The starting design was a nanobody modelled against a prevent-host-death family antitoxin, part of a type II toxin-antitoxin system from an unclassified Pseudarthrobacter. Its CDR2 loop rested on a target helix, while CDR3 ran alongside a strand and the loop leading into it.

Target sequence: MAAFELIMTITAENKAAMDHQIAEAERIAIARAVVDGTKGIMVTRHKPNLCTVVLSDEVPYGLTRERLLM

Starting nanobody: QVQLVESGGGLVQAGGSLRLSCAASGRTSSTYSMGWFRQAPGKEREFVAAIRLSTGLTYYADSVKGRFTISRDNAKNTVYLQMNSLKPEDTAVYYCAASEYFWYFGGPEYYDYWGQGTQVTVSS

Numbering runs sequentially along each chain, without an antibody scheme. All structures and effects here were computed, and none was confirmed by experiment.

In CDR2, Arg52 formed salt bridges with target Glu26 and Glu66, and Ser54 hydrogen-bonded to the latter. Thr55 and Leu57 lay against the helix. In CDR3, Phe102 and Tyr104 paired their backbones with target Thr64 and Gly62, respectively, while the aromatic side chains covered target Tyr61 to Leu63, Ile30 and Ile41. Each variant was made from, and compared with, the best design up to that point, called the parent sequence.

For the variant with Tyr32→His, Leu57→Lys, Tyr101→Ile and Tyr104→Arg, the interface was predicted to bind worse. No reliable pose emerged. Tyr32, in CDR1, had made no lasting contact, but Tyr104 had lain against target Ile30, Ile41 and Leu63. A charged arginine probably suited that greasy patch poorly, although the four replacements could not be separated.

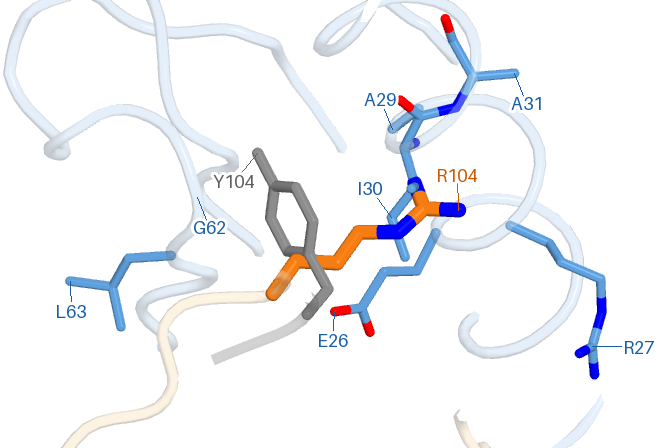
Tyr104→Arg near target Ile30, Gly62 and Leu63, overlaid on the earlier pose, with the old side chain gray, the new one orange and target residues blue. The close-ups each come from a single predicted structure, whose polar contacts are dashed; some don't hold up in repeat predictions, and the text doesn't count them.

Binding was next examined for Thr55→Asn with Leu57→Lys, and the predicted result was a loss. The model could not place this variant with confidence. Thr55 had touched target Ile22 and Ala23, and Leu57 had touched Ala23, Glu26 and Arg27. More polar side chains may have fitted that helix face less well, with lysine also bringing like charge toward target Arg27.

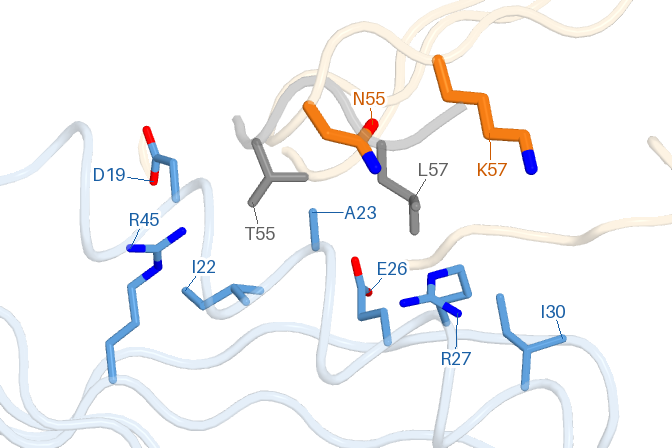
Thr55→Asn and Leu57→Lys beside target Ile22, Ala23, Glu26 and Arg27.

In the variant with Tyr32→Arg, Tyr101→Phe, Trp103→Ile and Tyr104→Trp, predicted recognition of the target improved. Trp104 kept the tyrosine's packing and its backbone pairing with target Gly62, reached target Ala33 and Tyr61, and hydrogen-bonded to Thr64 and the Leu63 backbone. The larger indole plausibly filled the space between helix and strand more fully, though it was not tested alone.

Ile103 held on to target Leu63 but not Gly62, Phe101 only grazed target Thr64, and Arg32 found no steady partner. The binder's Tyr110 also came to rest on target Leu63. All four replacements entered the parent sequence.

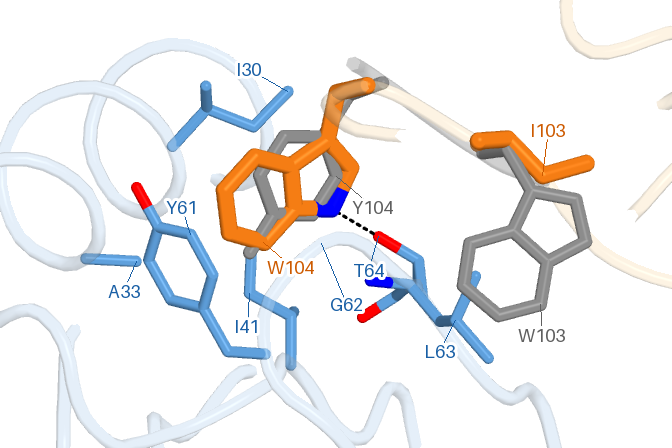
Tyr104→Trp and Trp103→Ile among target Ile30, Ala33, Ile41 and Tyr61 to Thr64.

With Ile103→Leu, Trp104→Tyr, Phe105→Arg and Tyr110→Glu, modelled engagement waned sharply. There was no dependable pose to inspect. Besides shrinking the ring at 104, this variant put charges where Phe105 had covered target Tyr61 and Tyr110 had covered target Leu63, probably a poor exchange on such nonpolar surfaces.

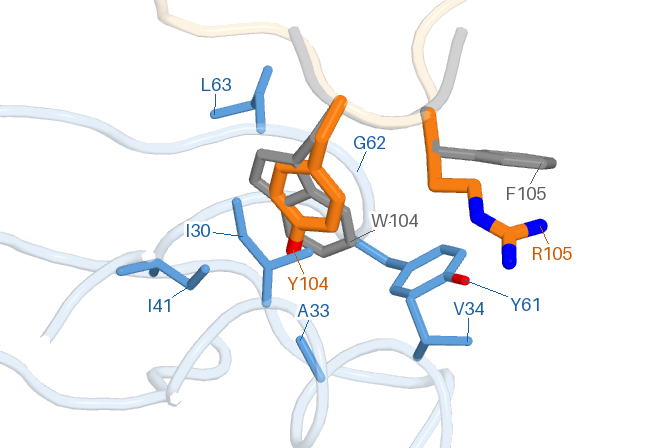
Trp104→Tyr and Phe105→Arg near target Ile30, Val34, Tyr61 and Leu63.

If tested, the variant with Ser29→Phe, Thr55→Ser and Trp104→Tyr was expected to come out far behind the parent sequence. Its placement was uncertain. Ser29, in CDR1, had no regular target contact, and serine at 55 lacked the methyl group that threonine offered the helix. Losing the indole was a likely cost, but tyrosine had supported a pose in the starting design, so context probably mattered.

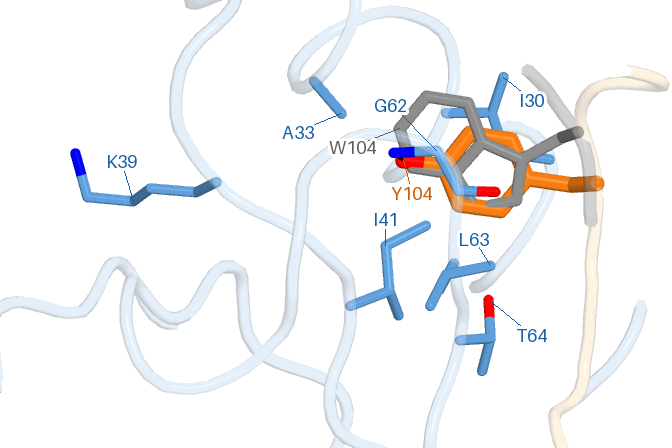
Trp104→Tyr beside target Ile30, Ala33, Ile41 and Leu63.

The predicted effect of Arg52→Pro with Thr55→Tyr was negative. Proline gave up both salt bridges, to target Glu26 and Glu66, and the binder's Phe102 lost touch with Glu26. Tyr55 kept threonine's helix contacts, added target Glu26 and hydrogen-bonded to Glu66. A neutral ring apparently could not make up for a positive charge between two carboxylates.

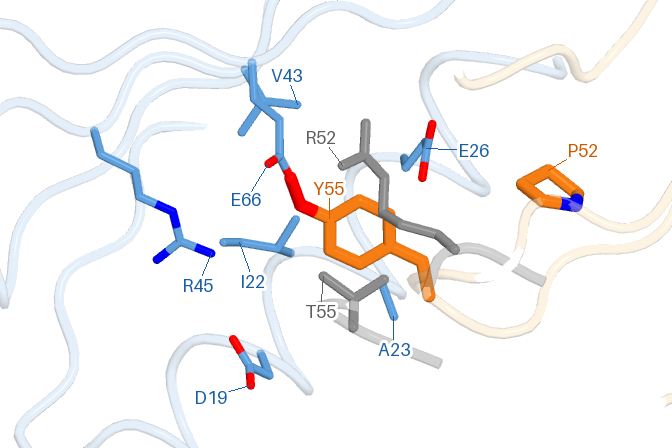
Thr55→Tyr and Arg52→Pro near target Ile22, Ala23, Glu26 and Glu66.

For Leu57→Pro with Phe102→Leu, the computed interface bound worse. Pro57 lost leucine's contacts with target Glu26 and Arg27, and Thr55 also left the helix. Leu102 kept the backbone bond to target Thr64, but its side chain lay on Thr64 and Glu66 instead of Glu26. Target Glu66 traded its salt bridge with Arg52 for one with Arg32. CDR2 had loosened, though that alone need not have explained the decline.

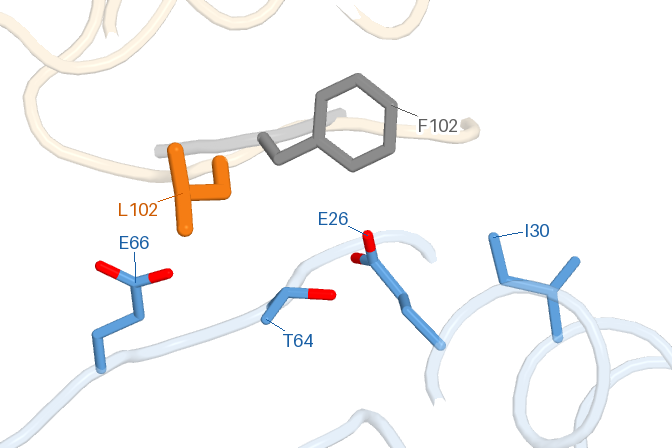
Phe102→Leu among target Glu26, Ile30, Thr64 and Glu66.

Binding was then assessed for Leu57→Asp, Phe102→Tyr and Tyr110→Ser, and the prediction was a large loss. No trustworthy complex was obtained. Leu57 and Phe102 had both touched target Glu26, so aspartate risked repulsion and tyrosine added a hydroxyl needing a partner. Serine was probably too short to cover target Leu63.

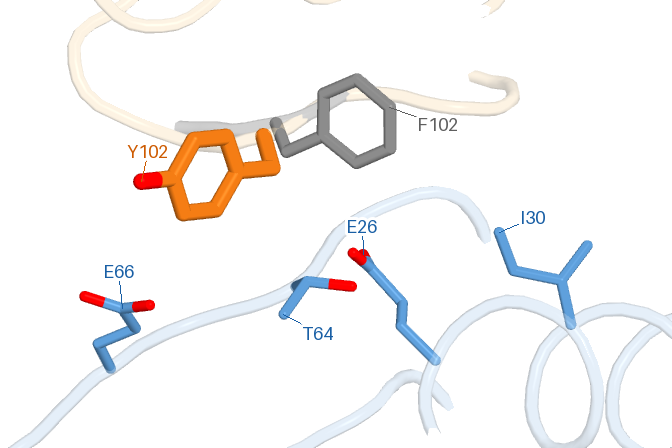
Phe102→Tyr near target Glu26, Thr64 and Glu66.

With Leu57→Ile, Ile103→Pro and Phe105→Trp, predicted recognition was greatly improved. Trp105 kept target Tyr61 and extended to Val34 on the helix, although the backbone bond from 105 to target Gly62 disappeared. Pro103 still touched target Leu63 and may have stiffened CDR3 in a useful shape. Nearby, Phe101 gained packing on target Val59 and Thr64, and Trp104 on Gly40.

Ile57 had no steady contact, Thr55 left target Ile22 and Ala23, and Arg52 lost its bridge to target Glu66. The advance despite those losses suggested that CDR3 packing mattered more than CDR2's hold on the helix. All three replacements were carried forward.

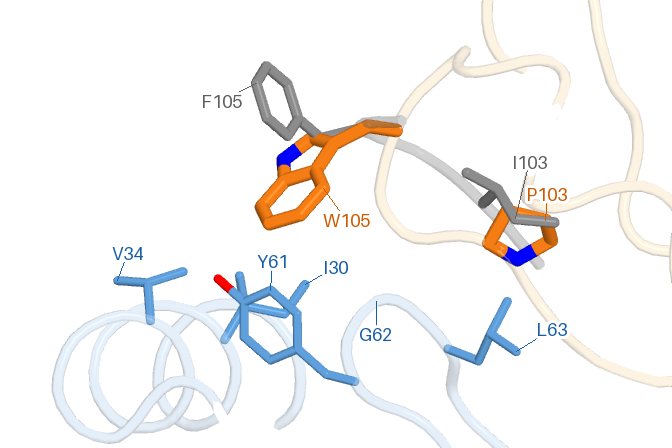
Phe105→Trp and Ile103→Pro near target Val34, Tyr61 and Leu63, with the old binder overlaid on the new pose.

Predicted engagement by the variant with Arg52→Lys, Phe101→Tyr, Phe102→Leu and Pro103→Tyr fell steeply. Lys52 bridged both target glutamates, and Leu102 and Tyr103 preserved their predecessors' contacts. However, Phe101 had spanned target Val59, Pro60, Leu63, Thr64 and Arg65, whereas Tyr101 touched only Leu63. Trp105 also lost target Val34. Removing the proline may have relaxed the loop and disturbed its neighbours.

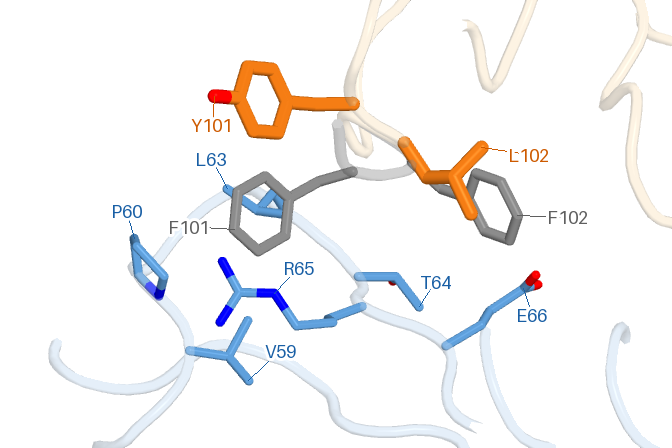
Phe101→Tyr and Phe102→Leu along target Val59, Pro60 and Leu63 to Glu66.

The variant with Phe101→Tyr and Phe102→Val was expected to finish ahead of the parent sequence. With Pro103 in place, Tyr101 retained phenylalanine's whole footprint, so tyrosine itself was unlikely to explain the previous loss. Val102 kept the backbone bond to target Thr64 and the packing on Glu66. Around that glutamate, the binder gained packing from Arg32, a salt bridge from Arg52 and a hydrogen bond from Ser54. Valine, which is compact and favors extended backbones, may have made room for them. Both replacements joined the parent sequence.

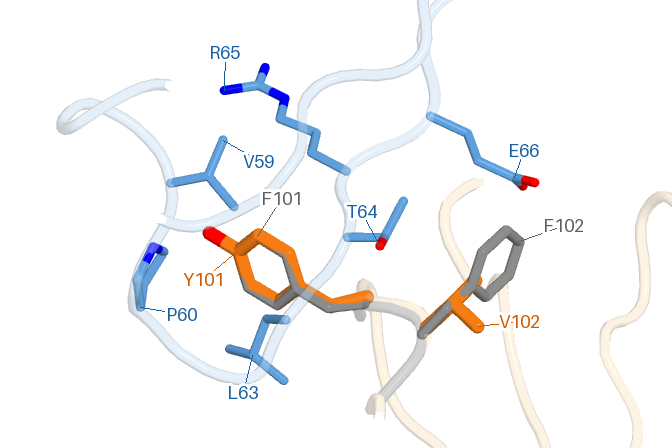
Phe101→Tyr and Phe102→Val beside target Val59, Pro60, Thr64 and Glu66.

The computed effect of Arg32→Lys, Arg52→Ser, Ser54→Trp and Tyr101→Trp was strongly negative. The salt bridges of both arginines vanished, with Ser52 offering only a hydrogen bond to target Glu66. Trp54 exchanged hydrogen bonds to target Lys15 and Glu66 for packing on Arg45 and Glu66 to Leu68, and Trp101 lost target Thr64. The binder's Arg72 also approached the like-charged target Lys15. Added bulk seemed a poor substitute for charge pairing.

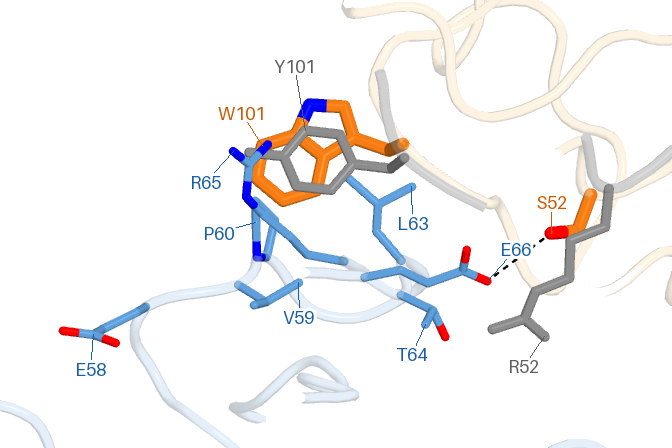
Tyr101→Trp and Arg52→Ser near target Val59, Pro60, Arg65 and Glu66.

For Arg52→Gln, Tyr101→Asp, Val102→Ala and Tyr110→Leu, the interface was predicted to bind much worse. The pose was unresolved. Glutamine could not form salt bridges with the target glutamates, aspartate put a charge by target Val59 and Pro60, and the other two replacements trimmed side chains that had rested on the strand. Any of these could have contributed.

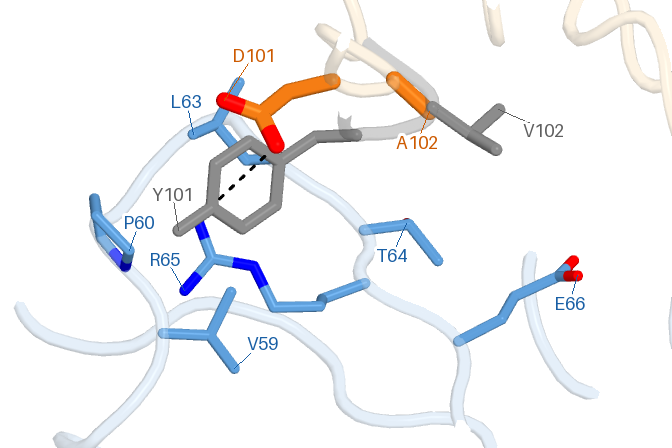
Tyr101→Asp and Val102→Ala along target Val59, Pro60 and Leu63 to Glu66.

When binding was modelled for Val102→Pro with Tyr110→Ser, the result was a large loss. No convincing pose formed. Proline has no backbone NH to donate, so at 102 it may have broken the pairing with target Thr64. Serine simultaneously removed the ring that had covered target Leu63.

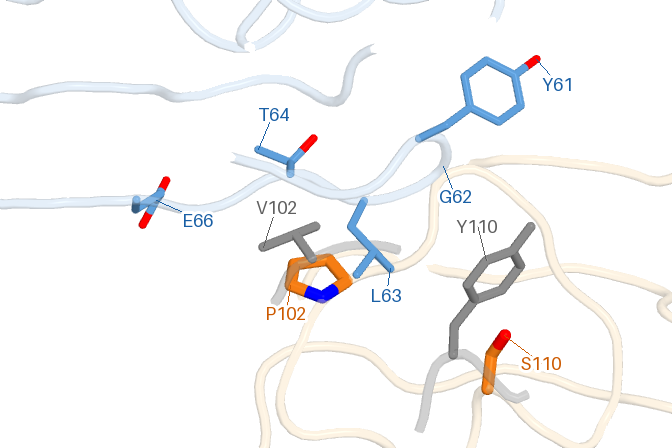
Val102→Pro and Tyr110→Ser near target Leu63, Thr64 and Glu66.

In the variant with Ser54→Lys, Tyr101→Val and Tyr110→Ser, predicted recognition was far poorer. The model settled on no clear arrangement. Two smaller side chains probably left the surface around target Leu63 uncovered, while Lys54 introduced positive charge where the serine's backbone had bonded to target Lys15.

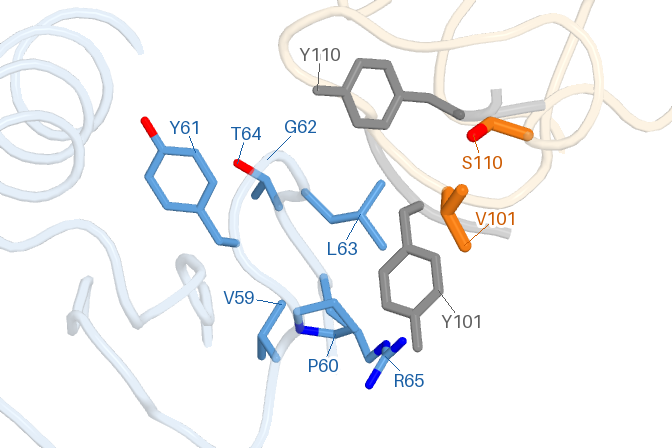
Tyr101→Val and Tyr110→Ser beside target Val59, Pro60 and Leu63.

With Tyr101→Phe and Trp104→Met, computed engagement dropped sharply. Again the pose was unreliable. Phenylalanine had served at 101 in earlier parent sequences, so suspicion fell mainly on methionine. Though hydrophobic, it lacked the broad, rigid face and ring NH of the tryptophan lodged among target Ile30, Ala33, Gly40, Ile41 and Leu63.

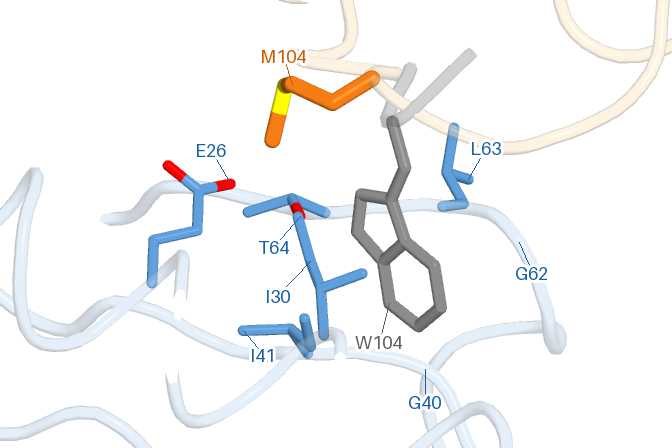
Trp104→Met among target Ile30, Gly40, Ile41 and Leu63.

If tested, Ser54→Gln with Tyr101→Asn and Tyr110→Arg was expected to trail the parent sequence by a wide margin. Gln54 kept the backbone bond to target Lys15 but lost Glu66, as did Val102. Asn101 touched target Leu63 and hydrogen-bonded to Arg65, yet abandoned Val59, Pro60 and Thr64. Arg110 stayed on target Leu63 and bonded to the Tyr61 backbone. The new polar contacts apparently did not repay what was lost.

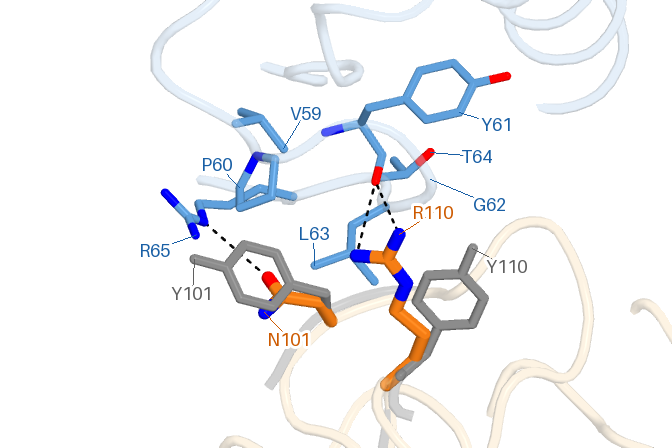
Tyr101→Asn and Tyr110→Arg near target Val59 to Arg65.

The predicted effect of Arg52→Lys, Tyr101→Arg and Trp104→Asp was heavily negative. No pose could be trusted. Lysine preserved the charge at 52, but Arg101 risked repulsion from target Arg65, and Asp104 placed a carboxylate in a hydrophobic site where shedding water would be costly.

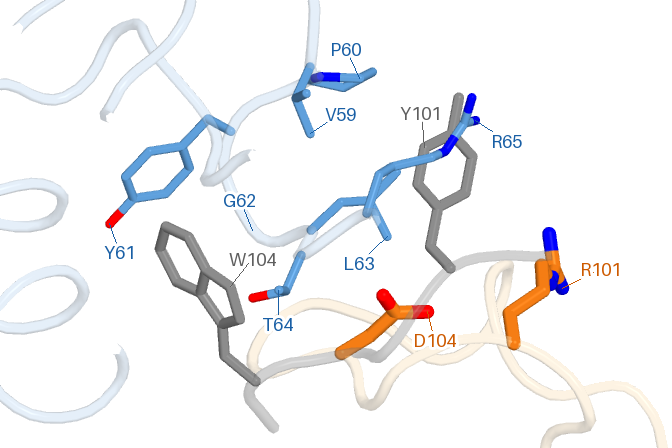
Trp104→Asp and Tyr101→Arg along target Val59 to Arg65.

For Arg32→Ile, Tyr101→His, Pro103→Arg and Tyr110→Phe, the modelled interface bound far worse. This variant also lacked a credible pose. Isoleucine could not keep the salt bridge to target Glu66, histidine offered a smaller, more polar ring, and arginine put a flexible, charged chain by target Leu63. The mild change at 110 could not be judged in that company.

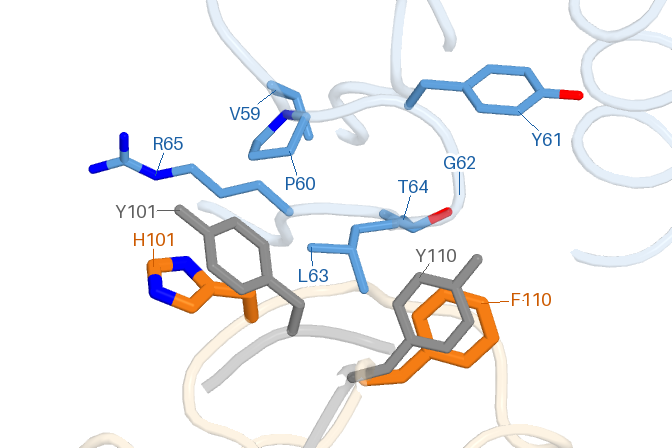
Tyr101→His and Tyr110→Phe near target Val59, Pro60 and Leu63, overlaid on the earlier pose.

The best design overall was the parent sequence established by Phe101→Tyr and Phe102→Val. It differed from the start by Tyr32→Arg, Leu57→Ile, Phe102→Val, Trp103→Pro, Tyr104→Trp and Phe105→Trp. Its interface was modelled with confidence, and its predicted binding was far better than the starting design's.

Final nanobody: QVQLVESGGGLVQAGGSLRLSCAASGRTSSTRSMGWFRQAPGKEREFVAAIRLSTGITYYADSVKGRFTISRDNAKNTVYLQMNSLKPEDTAVYYCAASEYVPWWGGPEYYDYWGQGTQVTVSS

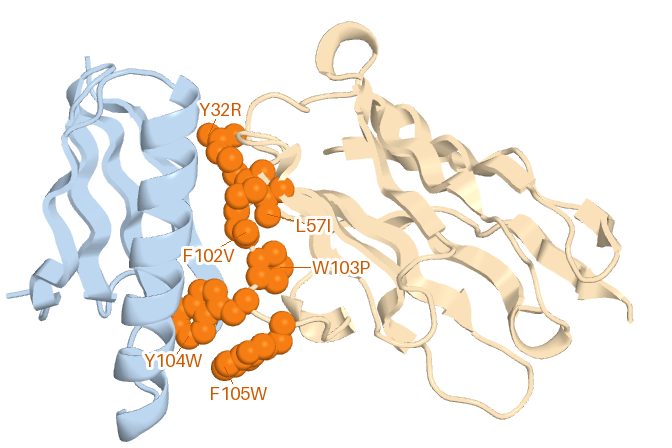
The final complex, with the target pale blue, the binder pale orange and side chains that differ from the start as orange spheres.

The predictions favored a binder whose CDR3 paired with the backbone at target Gly62 and Thr64 and covered the adjoining hydrophobic surface. That meant tryptophan at 104 between helix and strand, tryptophan at 105 over target Val34 and Tyr61, and tyrosine or phenylalanine at 101 across target Val59 and Pro60. Compact valine at 102 preserved the pairing, while Pro103 and Tyr110 lay on target Leu63. At the acidic edge, the predictions favored Arg32, Arg52 and a small Ser54 around target Glu66, with Arg52 also bridging Glu26.

They disfavored charged or small polar replacements for the CDR3 rings, anything smaller than tryptophan at 104, proline at 102 and loss of positive charge at 52. Because replacements always came in groups, these preferences were better supported as a pattern than at any single position.